How does a helical binder grip a surface where greasy and polar chemistry sit side by side? The site here, on a translation elongation factor-like protein from Candidatus Niyogibacteria, combines strands bearing hydrophobic side chains with loops rich in charged groups. A binder has to cover the first without leaving the second short of partners. Every structure and binding outcome below comes from computation, and none has been measured.

The target sequence: MAKDKPLGKVSHYFDKAMVAVIKLDGGLKVGDEVKFVKGEEEFSQTIDSMQIEHESIKSAKKGQETAVKVNQPAREGTLVYKA

The starting design, a 91-residue minibinder: MSKKEEKRFKKLIKEFEKQFKKLKKYEKIVKEGGDEETAKRVIQLMMALAVIIEELEVFEDDPRYRRLLRMYDRAERRVKRLMREWRRRQQ

Predicted complex (target, then binder):
């Protein structure tokens, strides 16, 4: 059941910027592929940009909140899985 | 506006100005022949500015917000042209 433990959860979504803030329960790096899931909706993408406090970073770990650019809406409550 | 909100507003204005100054610097480097890493830097800075503008949207009637929004809108148009021209040079 490797897919039933999320990597994180979207804690806030900037709709106009299309940026999701993810509270992490595991590690995430620029270049990783992830899947965003909310209800019956899901999409996957590569993480191209990560920021903490408006500064670019290359990786984040459990307990951090990182902002990432998303290709589709990823509203608050969306679960994030390593793809 | 509460004292807590004013403190947050001032913090975000300062952060916007910091990132905007960096943006102007990297725009010049890209215009003068910057590499892909430099071009990515410009895009990352635009992302930070967009987030800050959205964070400040609740204060949409404040003249300070409207000034930052105008700065952001002009920068967005300028950066779109700059990236298009940079991509053409990469061909």

At the start, the binder's second helix lays M47 and V51 against the target's strands, around target V19, while binder E54 and E57 meet the loop holding target K16. From the first helix, binder K18, Q19 and K22 gather around target E55. Each mutant is built on the working design, the best so far, and compared with it.

What does Q44L do in the binder's second helix?

Result: The mutant comes out behind in the prediction. Binder Q44 forms a backbone hydrogen bond with target Q51 and another hydrogen bond with target S56. Leucine keeps the backbone bond and rests against target S49, but gives up S56. A purely hydrocarbon side chain probably suits this polar patch poorly.

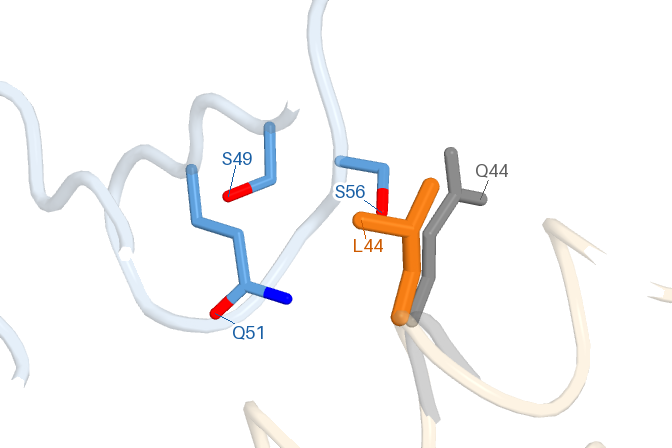
Binder change Q44L beside target S49, Q51 and S56, with the old side chain in gray, the new one in orange and target residues in blue. Throughout, dashed lines are the polar contacts of just the one model drawn; the text counts only contacts that most of the models share.

How does L12F fare in the first helix?

Result: It falls far behind in the prediction. Binder L12 only grazes target H54, and with phenylalanine the model cannot place the binder reliably. So faint a contact does not explain the loss, though the larger ring might disturb the binder's own packing.

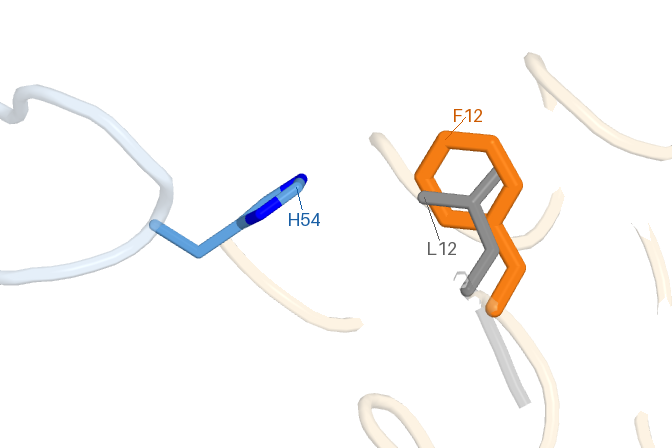
Binder change L12F near target H54.

What happens with K18I/A50K?

Result: The prediction puts this pair far behind, with no dependable bound arrangement. Binder K18 has a salt bridge to target E55 that isoleucine cannot make. Binder A50 just brushes target A17, where a long lysine may be crowded and would bring positive charge toward target K16. Either change could be responsible.

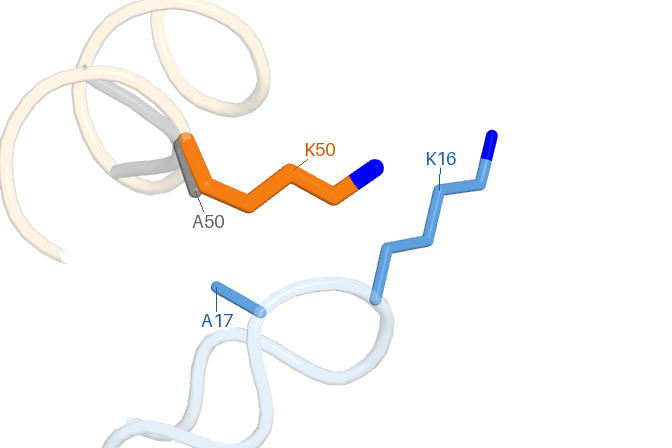
Binder change A50K near target K16 and A17, with the mutant laid onto the earlier design's pose.

And L12F/E57Q?

Result: This mutant also comes out far behind, and its predicted position on the target is uncertain. Binder E57 lies against target K16 and forms a salt bridge with it, which neutral glutamine cannot do. Since L12F causes a large setback alone, however, the cost of E57Q remains unknown.

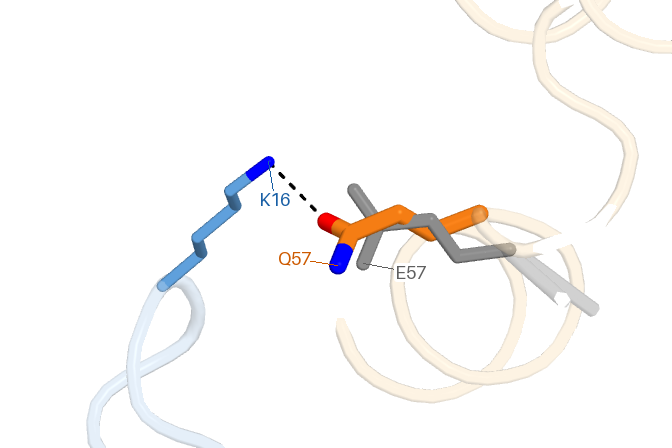
Binder change E57Q beside target K16.

What comes of M47W, facing the target's strands?

Result: Tryptophan comes out ahead in the prediction, and this mutant becomes the working design. Binder M47 touches target V19, Q51, A67 and V68. W47 keeps those neighbours, extends to target S49 and M50, and hydrogen-bonds to S49, although binder A48 eases away from target H54. The broad indole ring probably suits the patch because it covers more surface while offering an NH to a polar neighbour.

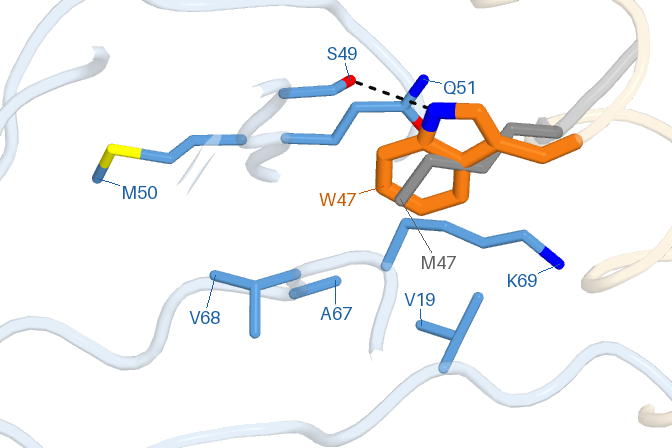
Binder change M47W among target V19, S49, M50, Q51, A67, V68 and K69.

How does the design respond to E54D?

Result: It drops far behind in the prediction, and no trustworthy complex emerges. Binder E54 lies along target F14 and K16 and hydrogen-bonds to the backbone of target D15, K16 and A17, despite the like charge of D15 nearby. Such a run of backbone NH groups can cradle a carboxylate. Aspartate has the same charge but is one carbon shorter, so it probably cannot reach them.

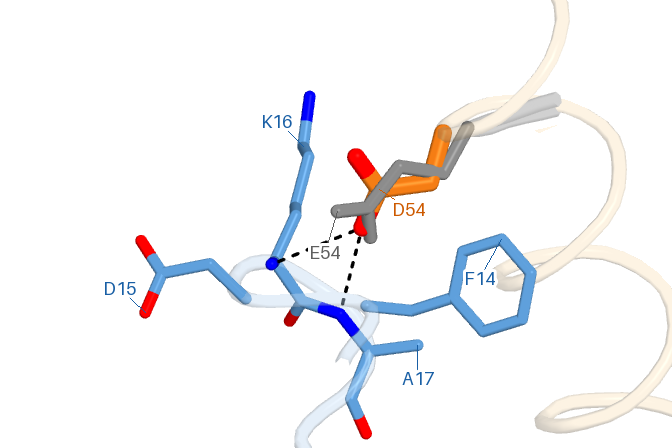
Binder change E54D beside target F14, D15, K16 and A17.

What is the effect of W47A?

Result: Alanine lands far behind in the prediction, leaving the binder's placement in doubt. A methyl group can neither span the surface that binder W47 covers, from target V19 to V68, nor hydrogen-bond to target S49. The position appears to need a large side chain.

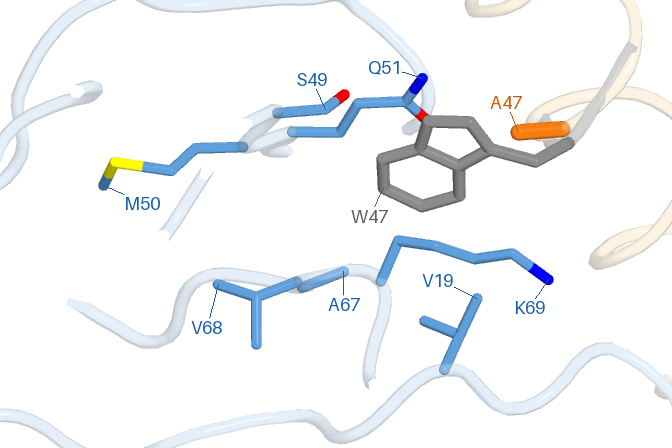
Binder change W47A among target V19, S49, M50, Q51, A67, V68 and K69, with the mutant laid onto the earlier design's pose.

What about W47Y?

Result: The two come out about level in the prediction, and W47 stays. Tyrosine leans on target S49 and K69, giving up tryptophan's other contacts and its hydrogen bond, while binder Q44 loses its bonds to target Q51 and S56. The contacts do not explain why this costs so little, but another large aromatic ring seems acceptable here.

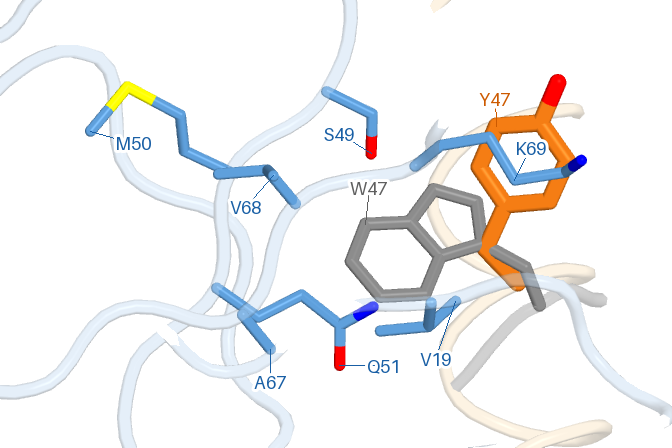
Binder change W47Y among target V19, S49, M50, Q51, A67, V68 and K69.

Where does E54V leave the design?

Result: Far behind in the prediction, without a credible docked structure. Valine removes the like charge near target D15, but its short, branched side chain cannot accept hydrogen bonds from the target's loop backbone. Those bonds seem to matter more than any relief from repulsion.

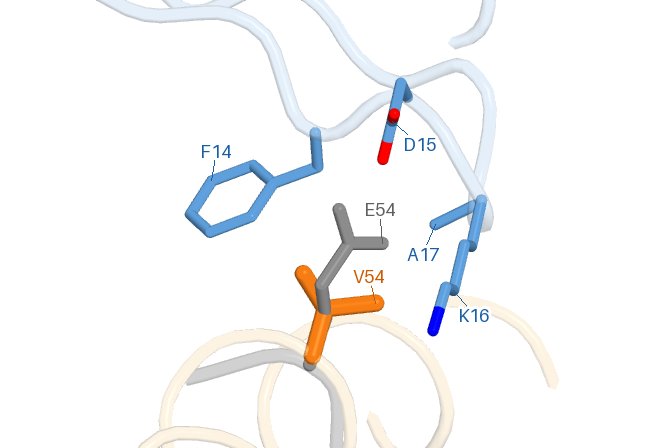
Binder change E54V beside target F14, D15, K16 and A17, with the mutant laid onto the earlier design's pose.

What does E15Q/A48V do, with one change in each helix?

Result: Neither ahead nor behind to any real degree in the prediction, the pair is not kept. Binder E15 touches target H54 and sits near the like-charged target E55. Q15 keeps the touch and hydrogen-bonds to E55 and the H54 backbone, a backbone that binder Q19 now bonds to as well. Binder V48 presses on target Q51 and H54, which alanine hardly reaches. However, binder Q44 loses its bonds to target Q51 and S56, and binder W47 leaves target V19, so gains and losses may cancel.

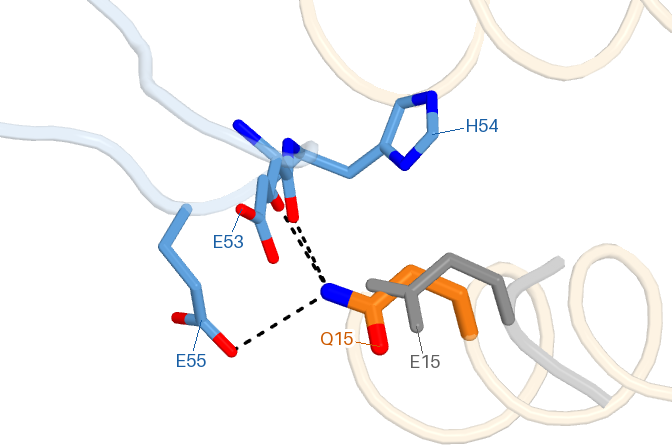
Binder change E15Q beside target E53, H54 and E55.

How does E54A compare?

Result: The prediction leaves it far behind and finds no settled way to bind. Alanine favors helices and is unlikely to clash, so the loss probably reflects what is missing: binder E54's bonds to the backbone of target D15, K16 and A17, and its contact with target F14.

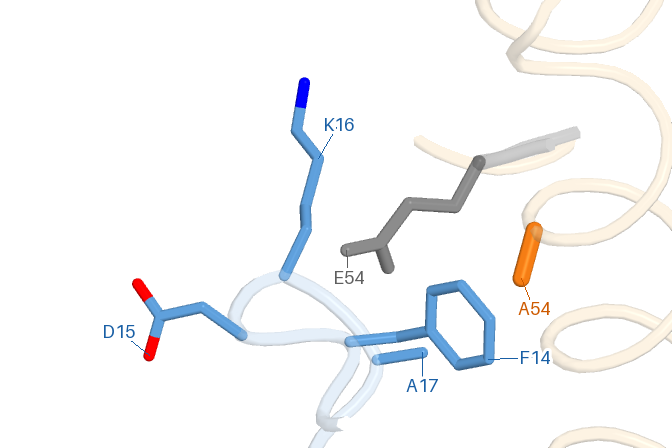
Binder change E54A beside target F14, D15, K16 and A17.

What follows from W47Y/E55Y?

Result: Together they come out far behind in the prediction, with the complex poorly defined. Binder E55 rests on target F14 and hydrogen-bonds to target H54, an arrangement that a bulky tyrosine may not reproduce. Because W47Y alone is roughly neutral, suspicion falls on E55Y or on the combination.

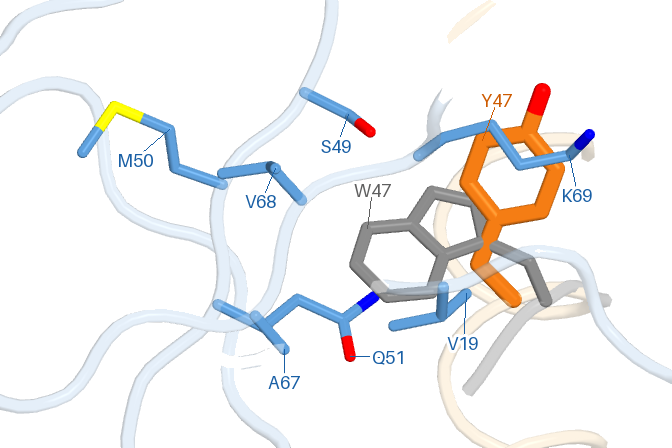
Binder change W47Y, from the double mutant, among target V19, S49, M50, Q51, A67, V68 and K69.

How does Q44S/E54F turn out?

Result: This mutant finishes far behind in the prediction and cannot be positioned with confidence. Serine shortens the binder side chain that reaches target S56, while phenylalanine at binder position 54 cannot hydrogen-bond to the target's loop backbone. The other replacements of E54 make E54F the likelier cause, though it is not isolated here.

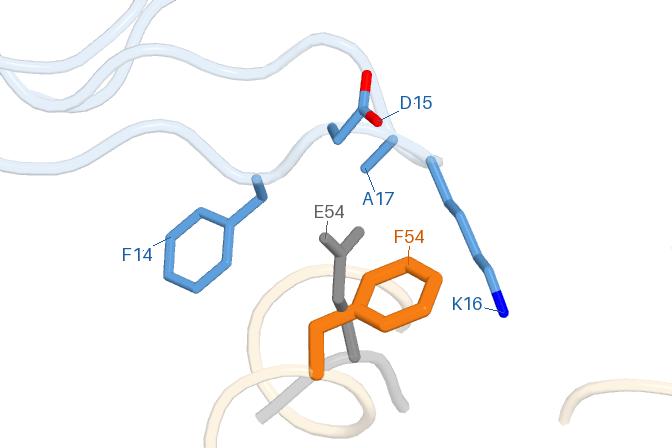
Binder change E54F beside target F14, D15, K16 and A17.

What does E57D change?

Result: Very little, as the mutant comes out about even in the prediction, and E57 stays. Aspartate keeps the salt bridge to target K16 but no longer lies against that residue. A flexible lysine can presumably adjust to a shorter partner, whereas the backbone facing binder E54 cannot.

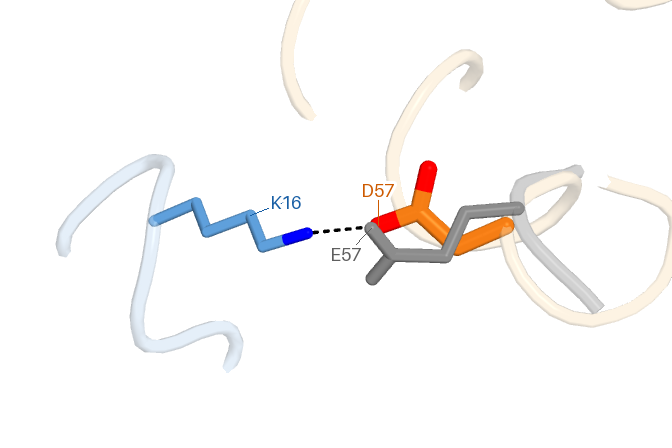
Binder change E57D beside target K16.

And E15S, in the first helix?

Result: Serine moves ahead in the prediction and joins W47 in the working design. Binder S15 has only light contact with target H54, and the negative charge that E15 holds near target E55 is gone. Relief of that repulsion is a plausible reason. E15Q also removes the charge, with no net gain, but it comes with A48V and losses elsewhere that may mask a benefit.

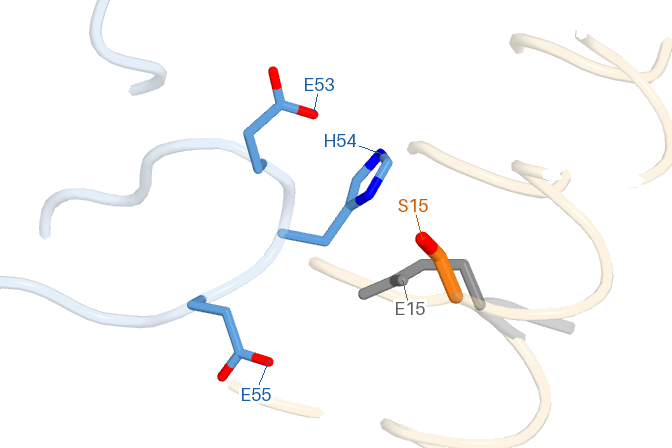
Binder change E15S beside target E53, H54 and E55.

What happens with K22E/A50S?

Result: The pair trails far behind in the prediction, with no reliable fit to the target. K22E replaces the binder's salt bridge to target E55 with a like charge, and A50S adds a hydroxyl where the binder skims target A17. The charge reversal is the more obvious suspect, but neither change is tested alone.

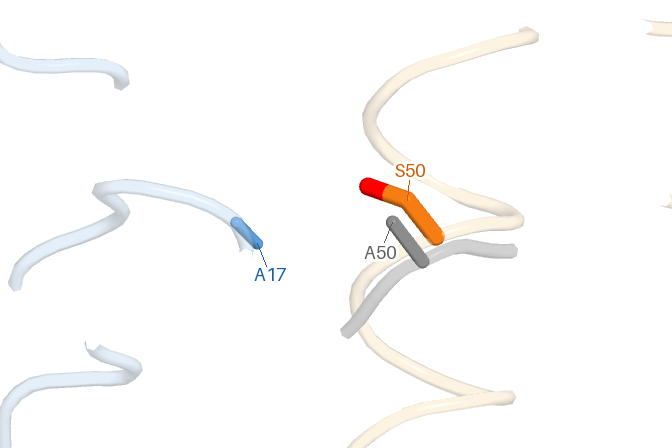
Binder change A50S near target A17.

How does Y26F/Q44D fare?

Result: It comes out far ahead in the prediction, and both changes enter the working design. Binder position 26 makes no lasting target contact with either ring. D44 keeps the backbone hydrogen bond with target Q51, drops the bond to target S56, and hydrogen-bonds to target S49, which Q44 merely touches. Binder K40 also gains a bond to the backbone of target D48. A short carboxylate may organize this polar edge well, but Y26F could contribute from within the binder, so the credit belongs to the pair.

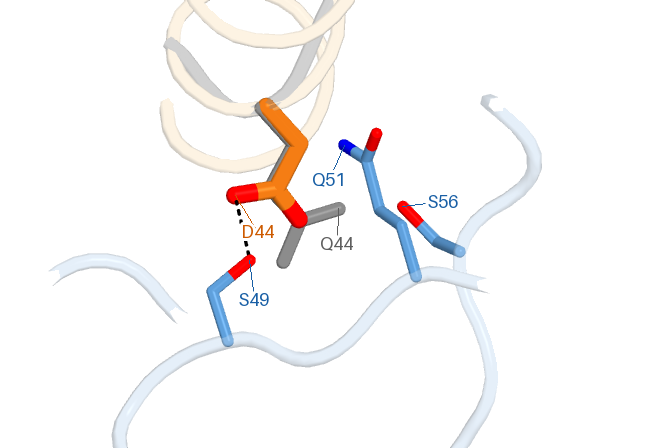
Binder change Q44D beside target S49, Q51 and S56.

What is the effect of K18R/D44S?

Result: This mutant comes out behind in the prediction and is set aside. Binder R18 preserves the salt bridge to target E55. Binder S44 keeps the backbone bond and adds hydrogen bonds to target Q51 and S56, but the bond to target S49 disappears, as does binder K40's link to target D48. This hints that the S49 side is the more valuable, although an effect of arginine cannot be excluded.

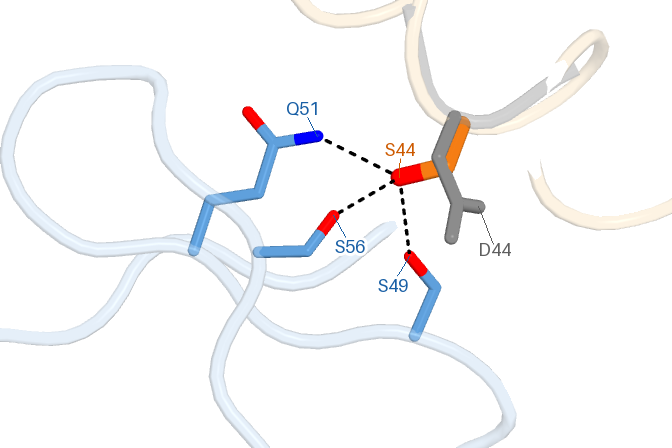
Binder change D44S beside target S49, Q51 and S56.

The best design overall carries E15S/Y26F/Q44D/M47W. It comes out far ahead of the start in the prediction, with a confidently modelled interface.

Its sequence: MSKKEEKRFKKLIKSFEKQFKKLKKFEKIVKEGGDEETAKRVIDLMWALAVIIEELEVFEDDPRYRRLLRMYDRAERRVKRLMREWRRRQQ

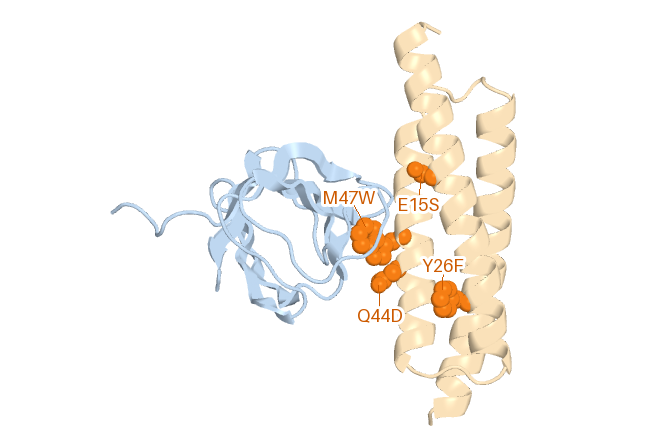
The whole final complex, with the target in pale blue, the binder in pale orange and side chains that differ from the start as orange spheres.

What, then, does this target want from a binder? The predictions favor a large aromatic side chain at binder position 47, with tryptophan covering the strands around target V19 and A67 and bonding to target S49, and tyrosine about as good. They favor glutamate at binder position 54, apparently for both its length and its bonds to the backbone of target D15 to A17. Between these anchors, binder V51 covers target F14 and V19, while binder I52 and E55 meet target H54.

Around that core, the favored design offers binder K18, Q19 and K22 to target E55, with a small, neutral serine at binder position 15. Either acid at binder position 57 pairs with target K16. Aspartate at binder position 44, together with F26, does best at the polar edge by target S49. The predictions argue against shortening or removing the acid of binder E54, alanine at 47, leucine at 44, phenylalanine at 12 and, less certainly, losing the positive charges facing target E55 or placing tyrosine at binder position 55.